# A minibinder against 6-carboxy-5,6,7,8-tetrahydropterin synthase

The starting design was a 94-residue minibinder that laid four strands against two helical stretches of its target, 6-carboxy-5,6,7,8-tetrahydropterin synthase from Planctomycetota. All structures and effects of sequence changes described here were computed, not measured.

Target sequence: MIIQKQYKFYAAHRNEQLKDKCRNLHGHRYGLVCHFEVERTGALSTLFGDFDAKIEPYLKEHYDHGMLINRTDPLYETLQDHERRTGERFRFKVFDAPTTVENLAFTLFSEITEMGFRLAQLEVRETDSSVITYTREDWIADNRDASRLTGGKKSAVTE

Starting binder: MSEDELKLLQLALKAYGEELDEEEIDELIELVKEYAKELNGLSKIFVEVDDDSFIVLNLFPEENGNIRLMLARFEENPDTGEITEHIHRFRITV

Predicted starting complex, target first:
């Protein structure tokens, strides 16, 4: 059985690797639609409360009214310098990849999975006209090719 | 992979099997502290175990300074191509 839950948060970001308008720092109201796989046990109202109790505080703490930023974006160091000089604190959500909607989807899928929930799919809406559908199969494939999201090397480990 | 990253992965795998001694737990905690300041839930360590399996270790910092770890082992059935995952979650108090 699939349960849908919707969430939102506001964040600023940019894609520093592009040479178009997306290089400018800008904001979105991000929309999320989570499709959870659940077993038919107990009351559905209890299950809805369980999703919200973990996901809403997490989005508020790490994403909402924050800045999504690639660790290697030169702007990140500049803003950290500002923090050191002034004592001001920004909310950063730091990525080891460009802050594209697909990399956001991978990160959110991983974080929601860590909370103990099983996602079949995650929809991420960046604008009214721009939405991706990110499936569990996409998440598995992205885990297999972590080089697309980090600069890491593949290694063989014998156990 | 750096020597520290390999050590972290080996300790996380042993923790999954619940075989860490006190010294290994202390070492895991120290390595996780070094990574926690830079991680926000992205995959940090990737290891291809063999042609059919790989491991990803994710670290998730919490507001209280604790760190959640998710060890994900992915295994491909060579006959069907179907991939299954085995996920272990644990928390380190720092």
């Amino acid at each position: 059985m699939i349960i849908q839950k919707q969430y939102k948060f506001y964040a600023a970001h940019r894609n520093e690797q592009l040479k178009d308008k997306c290089r400018n720092l800008h904001g979105h109201r991000y929309g999320l639609v989570c499709h959870f796989e659940v077993e038919r046990t107990g009351a559905l109202s209890t299950l809805f409360g369980d999703f919200d109790a973990k996901i809403e505080p997490y989005l508020k703490e790490h994403y909402d009214h924050g800045m999504l930023i690639n660790r290697t974006d030169p702007l990140y160091e500049t803003l950290q310098d500002h923090e050191r000089r002034t004592g001001e604190r920004f909310r950063f959500k730091v990525f080891d990849a460009p802050t594209t909607v697909e990399n956001l989807a991978f990160t959110l899928f991983s974080e929601i999975t860590e909370m103990g929930f099983r996602l079949a799919q995650l929809e991420v809406r960046e604008t009214d006209s721009s939405v991706i559908t990110y499936t569990r199969e996409d998440w598995i494939a992205d885990n297999r090719d972590a080089s697309r999201l980090t600069g890491g090397k593949k290694s063989a480990v014998t156990e | 992979m750096s020597e520290d990253e390999l050590k972290l992965l080996q300790l996380a795998l042993k923790a999954y099997g619940e075989e860490l001694d006190e010294e290994e737990i202390d070492e895991l905690i120290e390595l996780v502290k070094e990574y926690a300041k830079e991680l926000n839930g992205l995959s940090k360590i990737f290891v291809e175990v063999d042609d059919d399996s790989f491991i990803v270790l994710n670290l998730f910092p919490e507001e209280n300074g604790n760190i959640r770890l998710m060890l994900a082992r992915f295994e491909e059935n060579p006959d069907t191509g179907e991939i299954t995952e085995h996920i272990h979650r644990f928390r380190i108090t720092v």

The binder's Leu42, Phe60, Arg68, Met70 and Arg89 met the target stretch from Thr107 to Glu114. Its Phe46, Phe54, Val56, Phe74 and Ile83 covered the other, from Trp139 to Ala146. This design was the first reference, the best so far, on which swaps were made and against which they were judged.

## The salt bridges and the loop before strand 1

In round 1, with E85K, the binder was predicted to bind less tightly. Its Glu85, on strand 4, had formed salt bridges with the target's Arg118 and Arg136. The variant had no reliable pose, but a lysine facing two arginines would presumably turn attraction into repulsion.

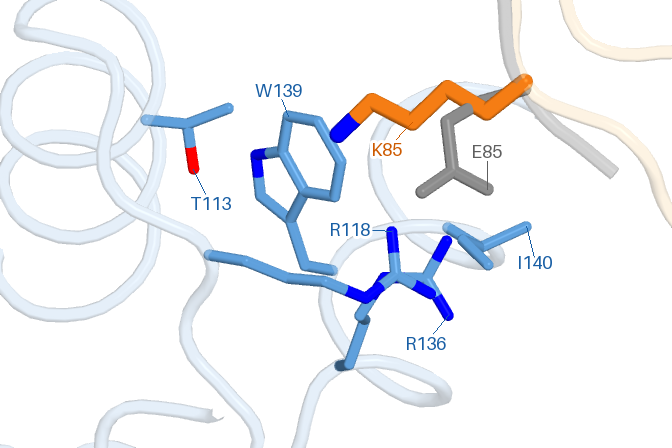
E85K laid onto the earlier pose near target Arg118 and Arg136, with the old side chain gray, the new one orange and target residues blue. Here and below, any dashes link polar atoms that lie close in one sampled model; a bond that most other predictions lack is treated as absent in the text.

Predicted binding after round 2's L42K and R68L was weaker. The binder's loop residue Leu42 had rested on target Thr107, and its Arg68, on strand 3, had paired with target Glu114. No pose could be trusted, so either the added charge or the missing salt bridge might have been responsible.

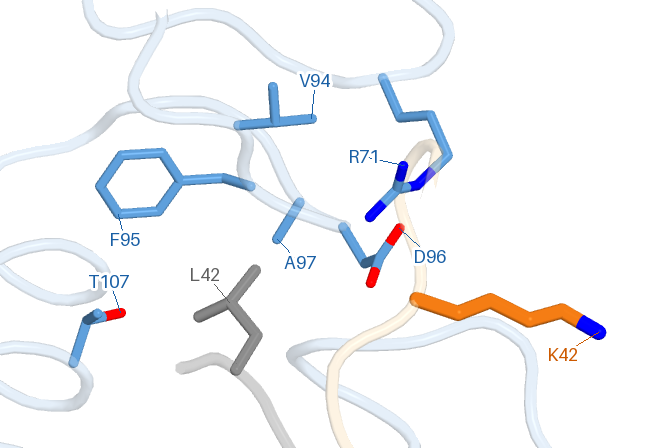
L42K laid onto the earlier pose, near target Val94 and Thr107.

Following S43N and R68Q in round 3, the modelled complex was less stable. The binder's Ser43 had only grazed target Thr150, while glutamine at 68 could not supply a charge for target Glu114. The pose was again uncertain, and two setbacks without Arg68 suggested, without proving, that its salt bridge mattered.

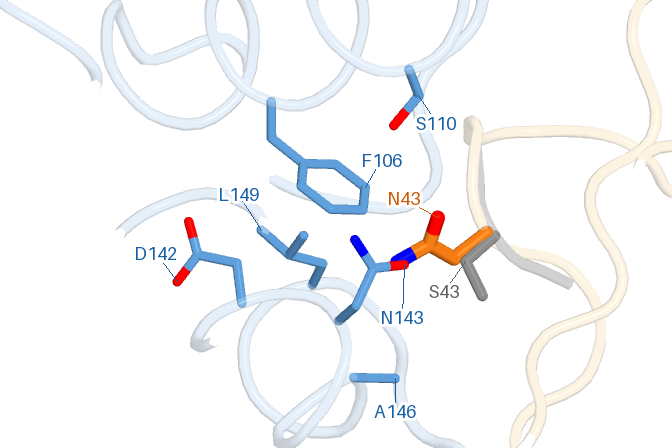
S43N laid onto the earlier pose, near target Phe106, Asp142 and Asn143.

Round 4's I83F and E85R lowered predicted affinity, leaving no dependable pose. The binder's Ile83 had lain against target Ile140, where a ring might crowd. However, the charge reversal beside the target's arginines echoed round 1 and could have sufficed.

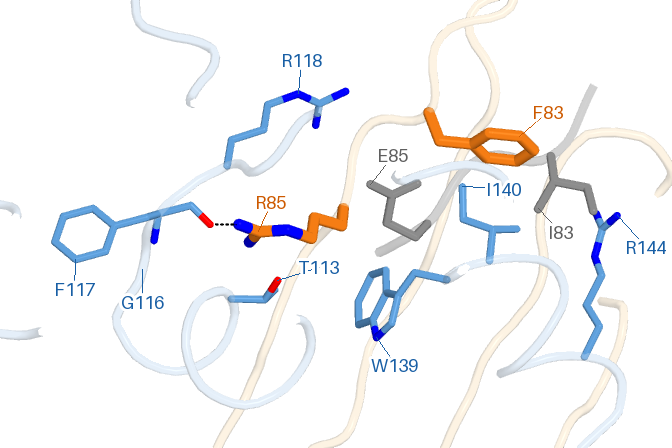
E85R and I83F, with target Arg118, Trp139 and Ile140.

With E62V and M70I in round 5, the binder appeared to bind less tightly in the model, which could not place it with confidence. Its Glu62 had no lasting target contact, whereas Met70 had lain across target Thr113 and Glu114. Isoleucine, shorter and branched, may have fitted that surface less well.

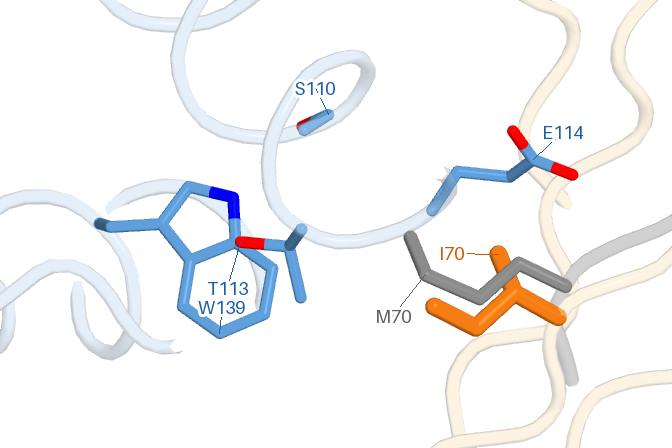
M70I, with target Ser110, Thr113 and Glu114.

Computed binding after round 6's L42A and V56H was weaker, with no settled pose. Alanine shortened the binder side chain that had reached target Thr107, and histidine put a polar ring where Val56 had touched target Asn143. Their effects could not be separated.

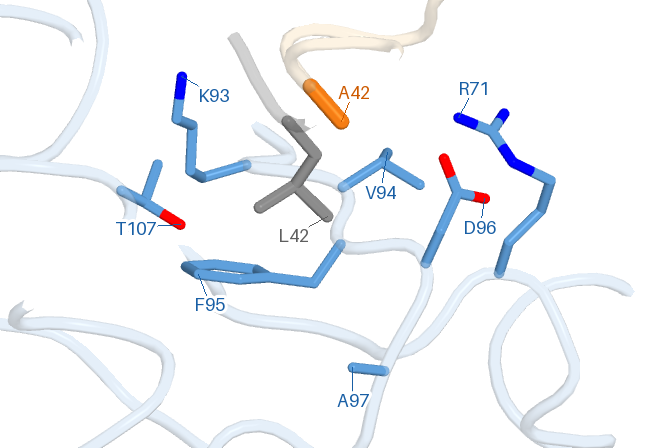
L42A laid onto the earlier pose, near target Val94 and Thr107.

Following L6Y and L39M in round 7, the predicted complex was about equally stable. Binder position 6, in the first helix, made no steady contact before or after, and either residue at 39 merely brushed target Arg71. The starting design remained the reference.

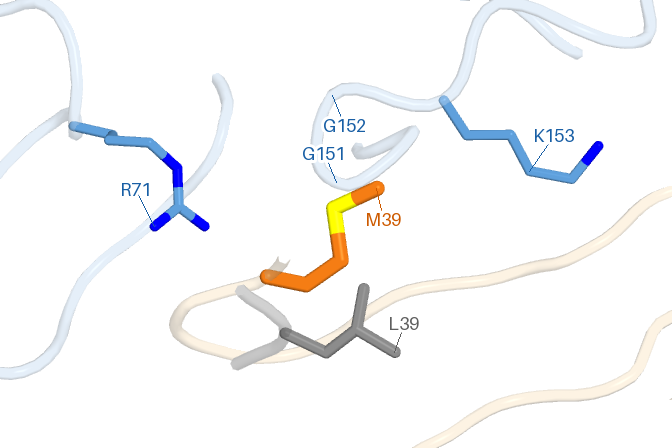
L39M, with the old binder laid onto the new pose, near target Arg71 and Lys153.

## Strand 1 and the middle of the sheet

Round 8's E48T and I83V raised predicted affinity. The binder's Glu48 had shared a backbone hydrogen bond with target Ser155, whereas Thr48 bonded to target Ser147. Val83 kept the contact with target Ile140. The pose shifted, bringing binder Lys44 against target Phe106 and into hydrogen bonds with Ser110 and Asn143, so the gain may have reflected the new seating as a whole. Both swaps entered the reference.

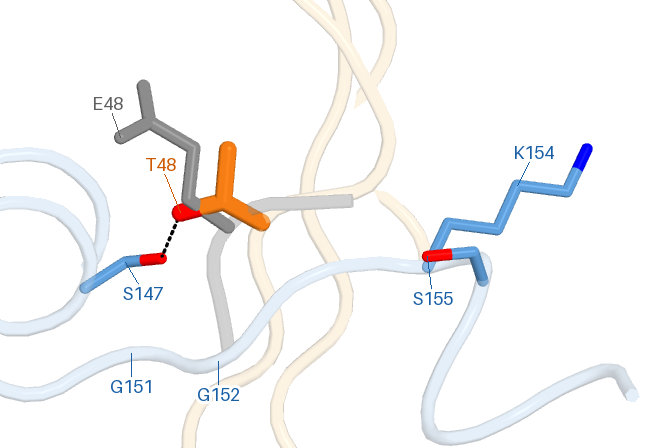
E48T, with target Ser147 and Ser155.

With F54D and M70H in round 9, the binder was predicted to bind far less tightly. Its Phe54, on strand 2, had covered target Asn143, Arg144 and Ser147, and Met70 had covered target Thr113 and Glu114. No credible pose emerged, plausibly because two greasy packing residues had turned polar together.

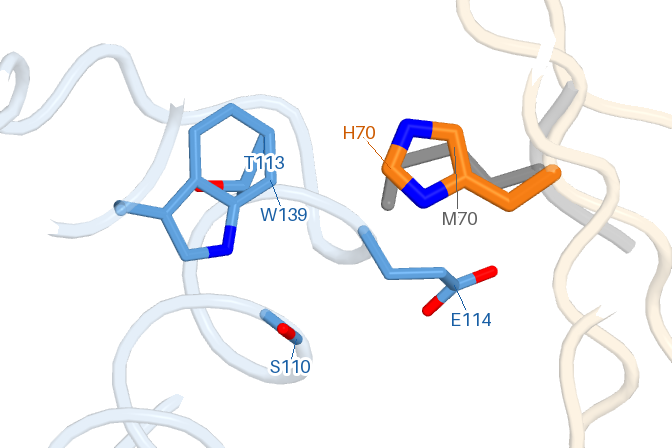
M70H, with target Thr113, Glu114 and Trp139.

Predicted binding after round 10's F54H and R89M was far weaker, again without a reliable pose. Histidine offered a smaller, more polar ring than the binder's Phe54. Methionine lacked the donor groups with which Arg89 had bonded to the backbone of target Thr113 and Glu114. Either loss could have mattered.

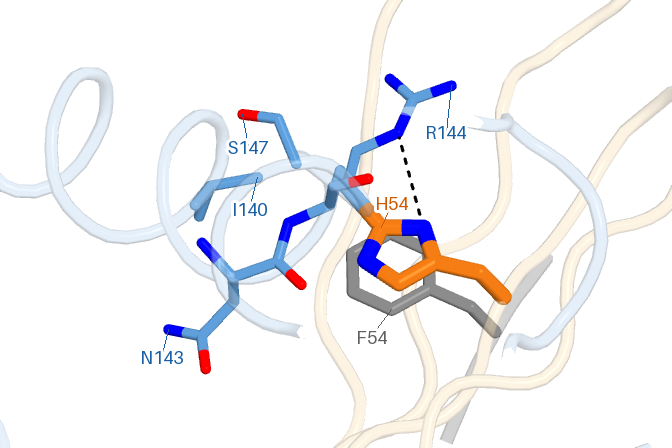
F54H, with target Asn143, Arg144 and Ser147.

Following L42M and F46A in round 11, the modelled complex was more stable. Where the binder's Leu42 had touched only target Thr107, the longer, flexible Met42 also reached Phe106 and Ser110. Ala46 gave up target Asn143, kept Ala146 and Ser147, and made a backbone hydrogen bond to Thr150. Binder Lys44 lost its two hydrogen bonds but gained target Ala146, and Thr48 added a bond to the backbone of target Ser147. Both swaps were carried forward, with the credit undivided.

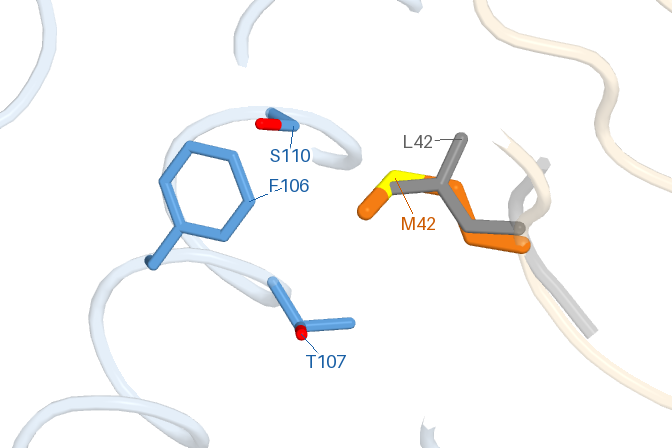
L42M, with target Phe106, Thr107 and Ser110.

Round 12's N58F raised predicted affinity. The binder's Asn58, on strand 2, had made no consistent contact, but Phe58 packed against target Ser110 and Trp139, probably filling unused space between the two helices. As the pose adjusted, binder Asn40 gained a hydrogen bond to target Arg71, and Ala46 lost its backbone bond. This variant became the reference.

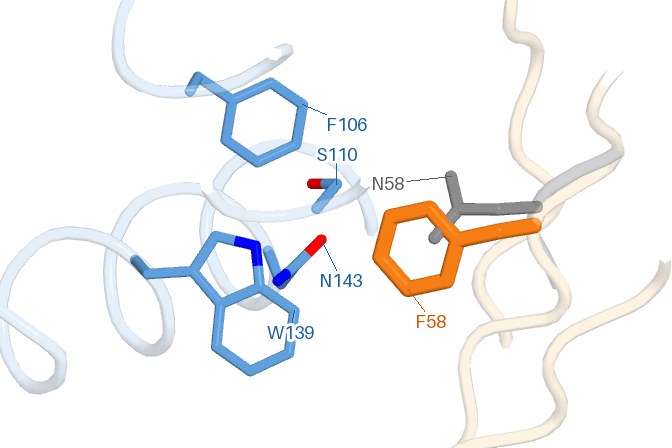
N58F, with target Phe106, Ser110 and Trp139.

## The faces of the two target helices

With V56L and E76S in round 13, the binder was expected to bind less tightly. Its Leu56 still touched target Asn143, but Ser76 scarcely reached target Arg144, Glu76's salt-bridge partner. In the shifted pose, binder Phe58 left target Trp139 and Asn40 lost its bond to target Arg71. New contacts between the binder's first helix and the target's tail evidently did not compensate.

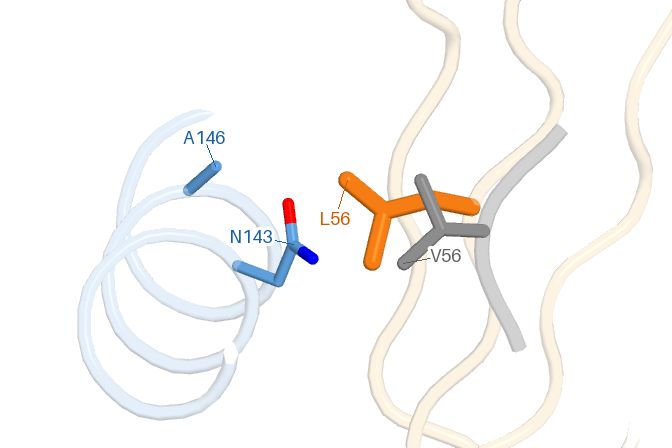
V56L, with target Asn143 and Ala146.

Predicted binding after round 14's S2T and M42F was weaker. Binder position 2 stayed clear of the interface. Phe42 kept target Phe106 and Ser110 but lost Thr107, suggesting that a rigid ring followed this surface less well than methionine.

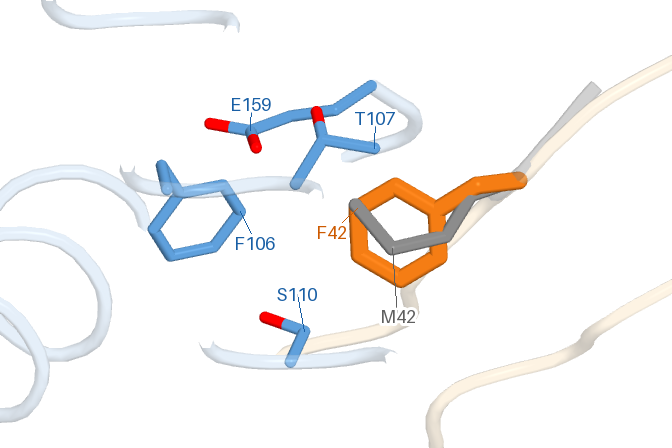
M42F, with target Phe106, Thr107 and Ser110.

Following F60M and R89Y in round 15, the computed complex was less stable. The binder's Met60 touched target Ser110, Glu111 and Glu114, just as Phe60 had. Tyr89 retained the hydrogen bond to target Thr113's backbone but not Glu114's, and it lacked the positive charge that probably suits this helix end. The pose also moved, trading binder Asn40's bond to target Arg71 for backbone bonds elsewhere.

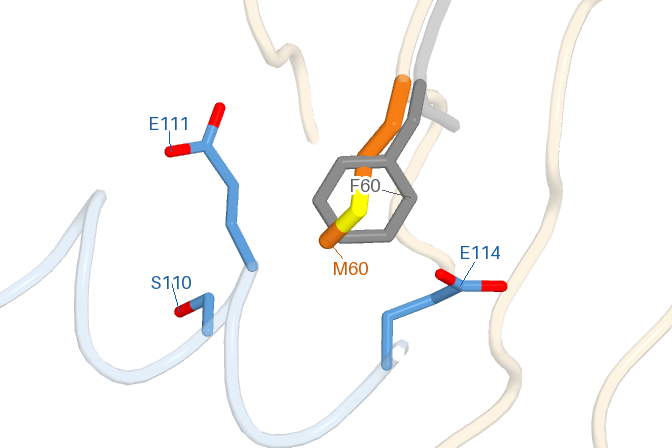
F60M, with target Ser110, Glu111 and Glu114.

Round 16's M42D and F54V sharply lowered predicted affinity. The binder's Asp42 found a salt bridge with target Lys93, but abandoned methionine's packing and sat near the like-charged target Glu111. Val54 touched target Arg144 and Ser147 but no longer Asn143. The pose shifted, and binder Asn40 lost target Arg71 and Val94. One new salt bridge apparently could not repay these losses.

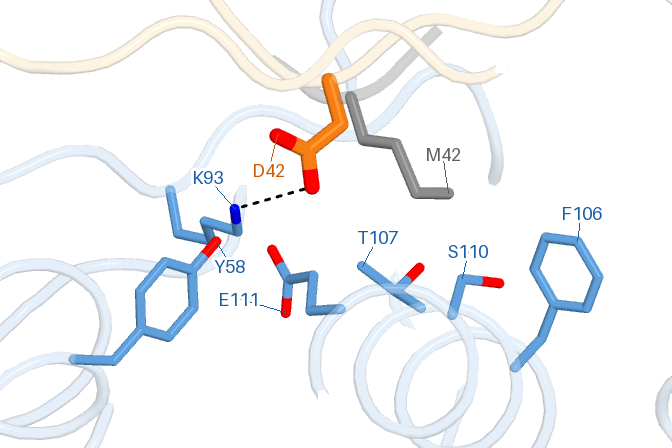
M42D, with target Lys93, Phe106 and Glu111.

With K44R and E63N in round 17, the binder was predicted to bind more tightly. Its Arg44 did what Lys44 had done in the reference, lying on target Phe106 and hydrogen-bonding to Asn143 and the backbone of Asp142. The clearer change was in a binder loop, where Glu63 had sat near target Glu61 and neutral Asn63 now hydrogen-bonded to it. Relieved repulsion was a plausible cause, though untested alone, and binder Glu24 also gained contact with target Lys153. Both swaps joined the reference.

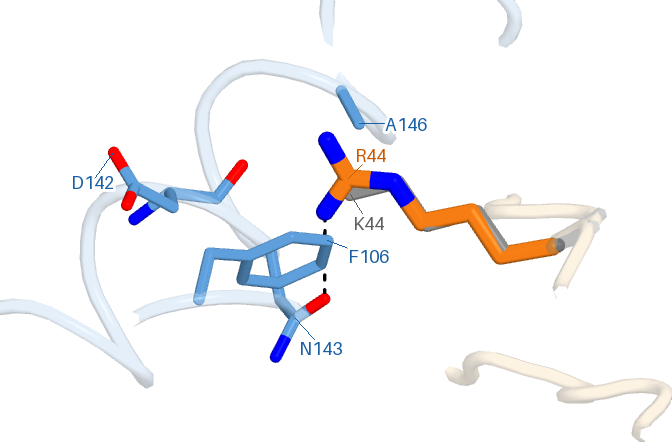
K44R, with target Phe106, Asp142 and Asn143.

Predicted binding after round 18's F74I was about the same. The binder's Phe74, on strand 3, had touched target Trp139 and Ile140, while Ile74 kept only Ile140. Binder Phe58 gained target Phe106, perhaps compensating, and Glu24 lost target Lys153. The swap was not kept.

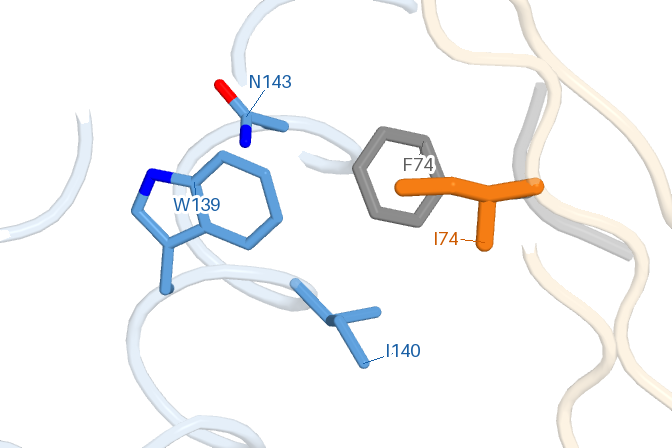
F74I, with target Trp139, Ile140 and Asn143.

## The final complex

The best design came from round 17 and carried L42M, K44R, F46A, E48T, N58F, E63N and I83V. It was predicted to bind far better than the start, with a confidently modelled interface.

Final binder: MSEDELKLLQLALKAYGEELDEEEIDELIELVKEYAKELNGMSRIAVTVDDDSFIVLFLFPENNGNIRLMLARFEENPDTGEVTEHIHRFRITV

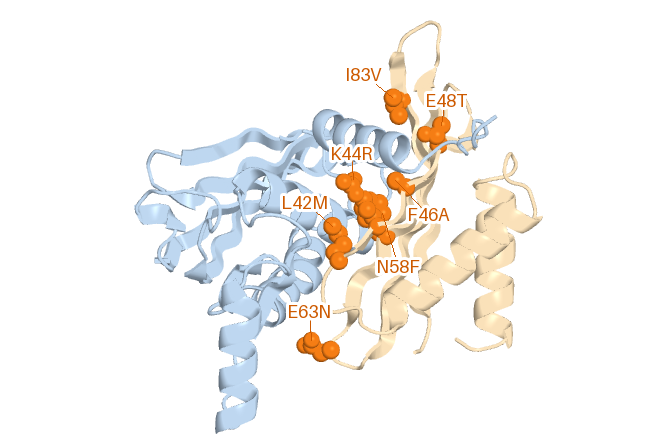
The whole final complex, with the target pale blue, the binder pale orange and side chains that differ from the start as orange spheres.

## What this target wants

The predictions favored nonpolar packing across the two target helices. This meant phenylalanine at binder position 58, against target Ser110 and Trp139, and flexible methionine at 42, along target Phe106 and Thr107. They also favored keeping the binder's Phe54 and Met70, though these were only replaced in paired swaps. Position 74 tolerated a smaller hydrophobe.

Around that core, the predictions favored complementary polar groups: binder Glu85 for target Arg118 and Arg136, Glu76 for target Arg144, and Arg68 and Arg89 around target Glu114. Small residues at binder positions 46 and 48 suited target Ala146 and Ser147, and a neutral hydrogen-bonding residue at 63 suited target Glu61. Of these preferences, only the one at 85 was tested alone.

On the binder, the predictions argued against a positive charge at 85, a charged residue or rigid ring at 42, smaller or polar replacements at 54, and giving up the charged partners at the rim.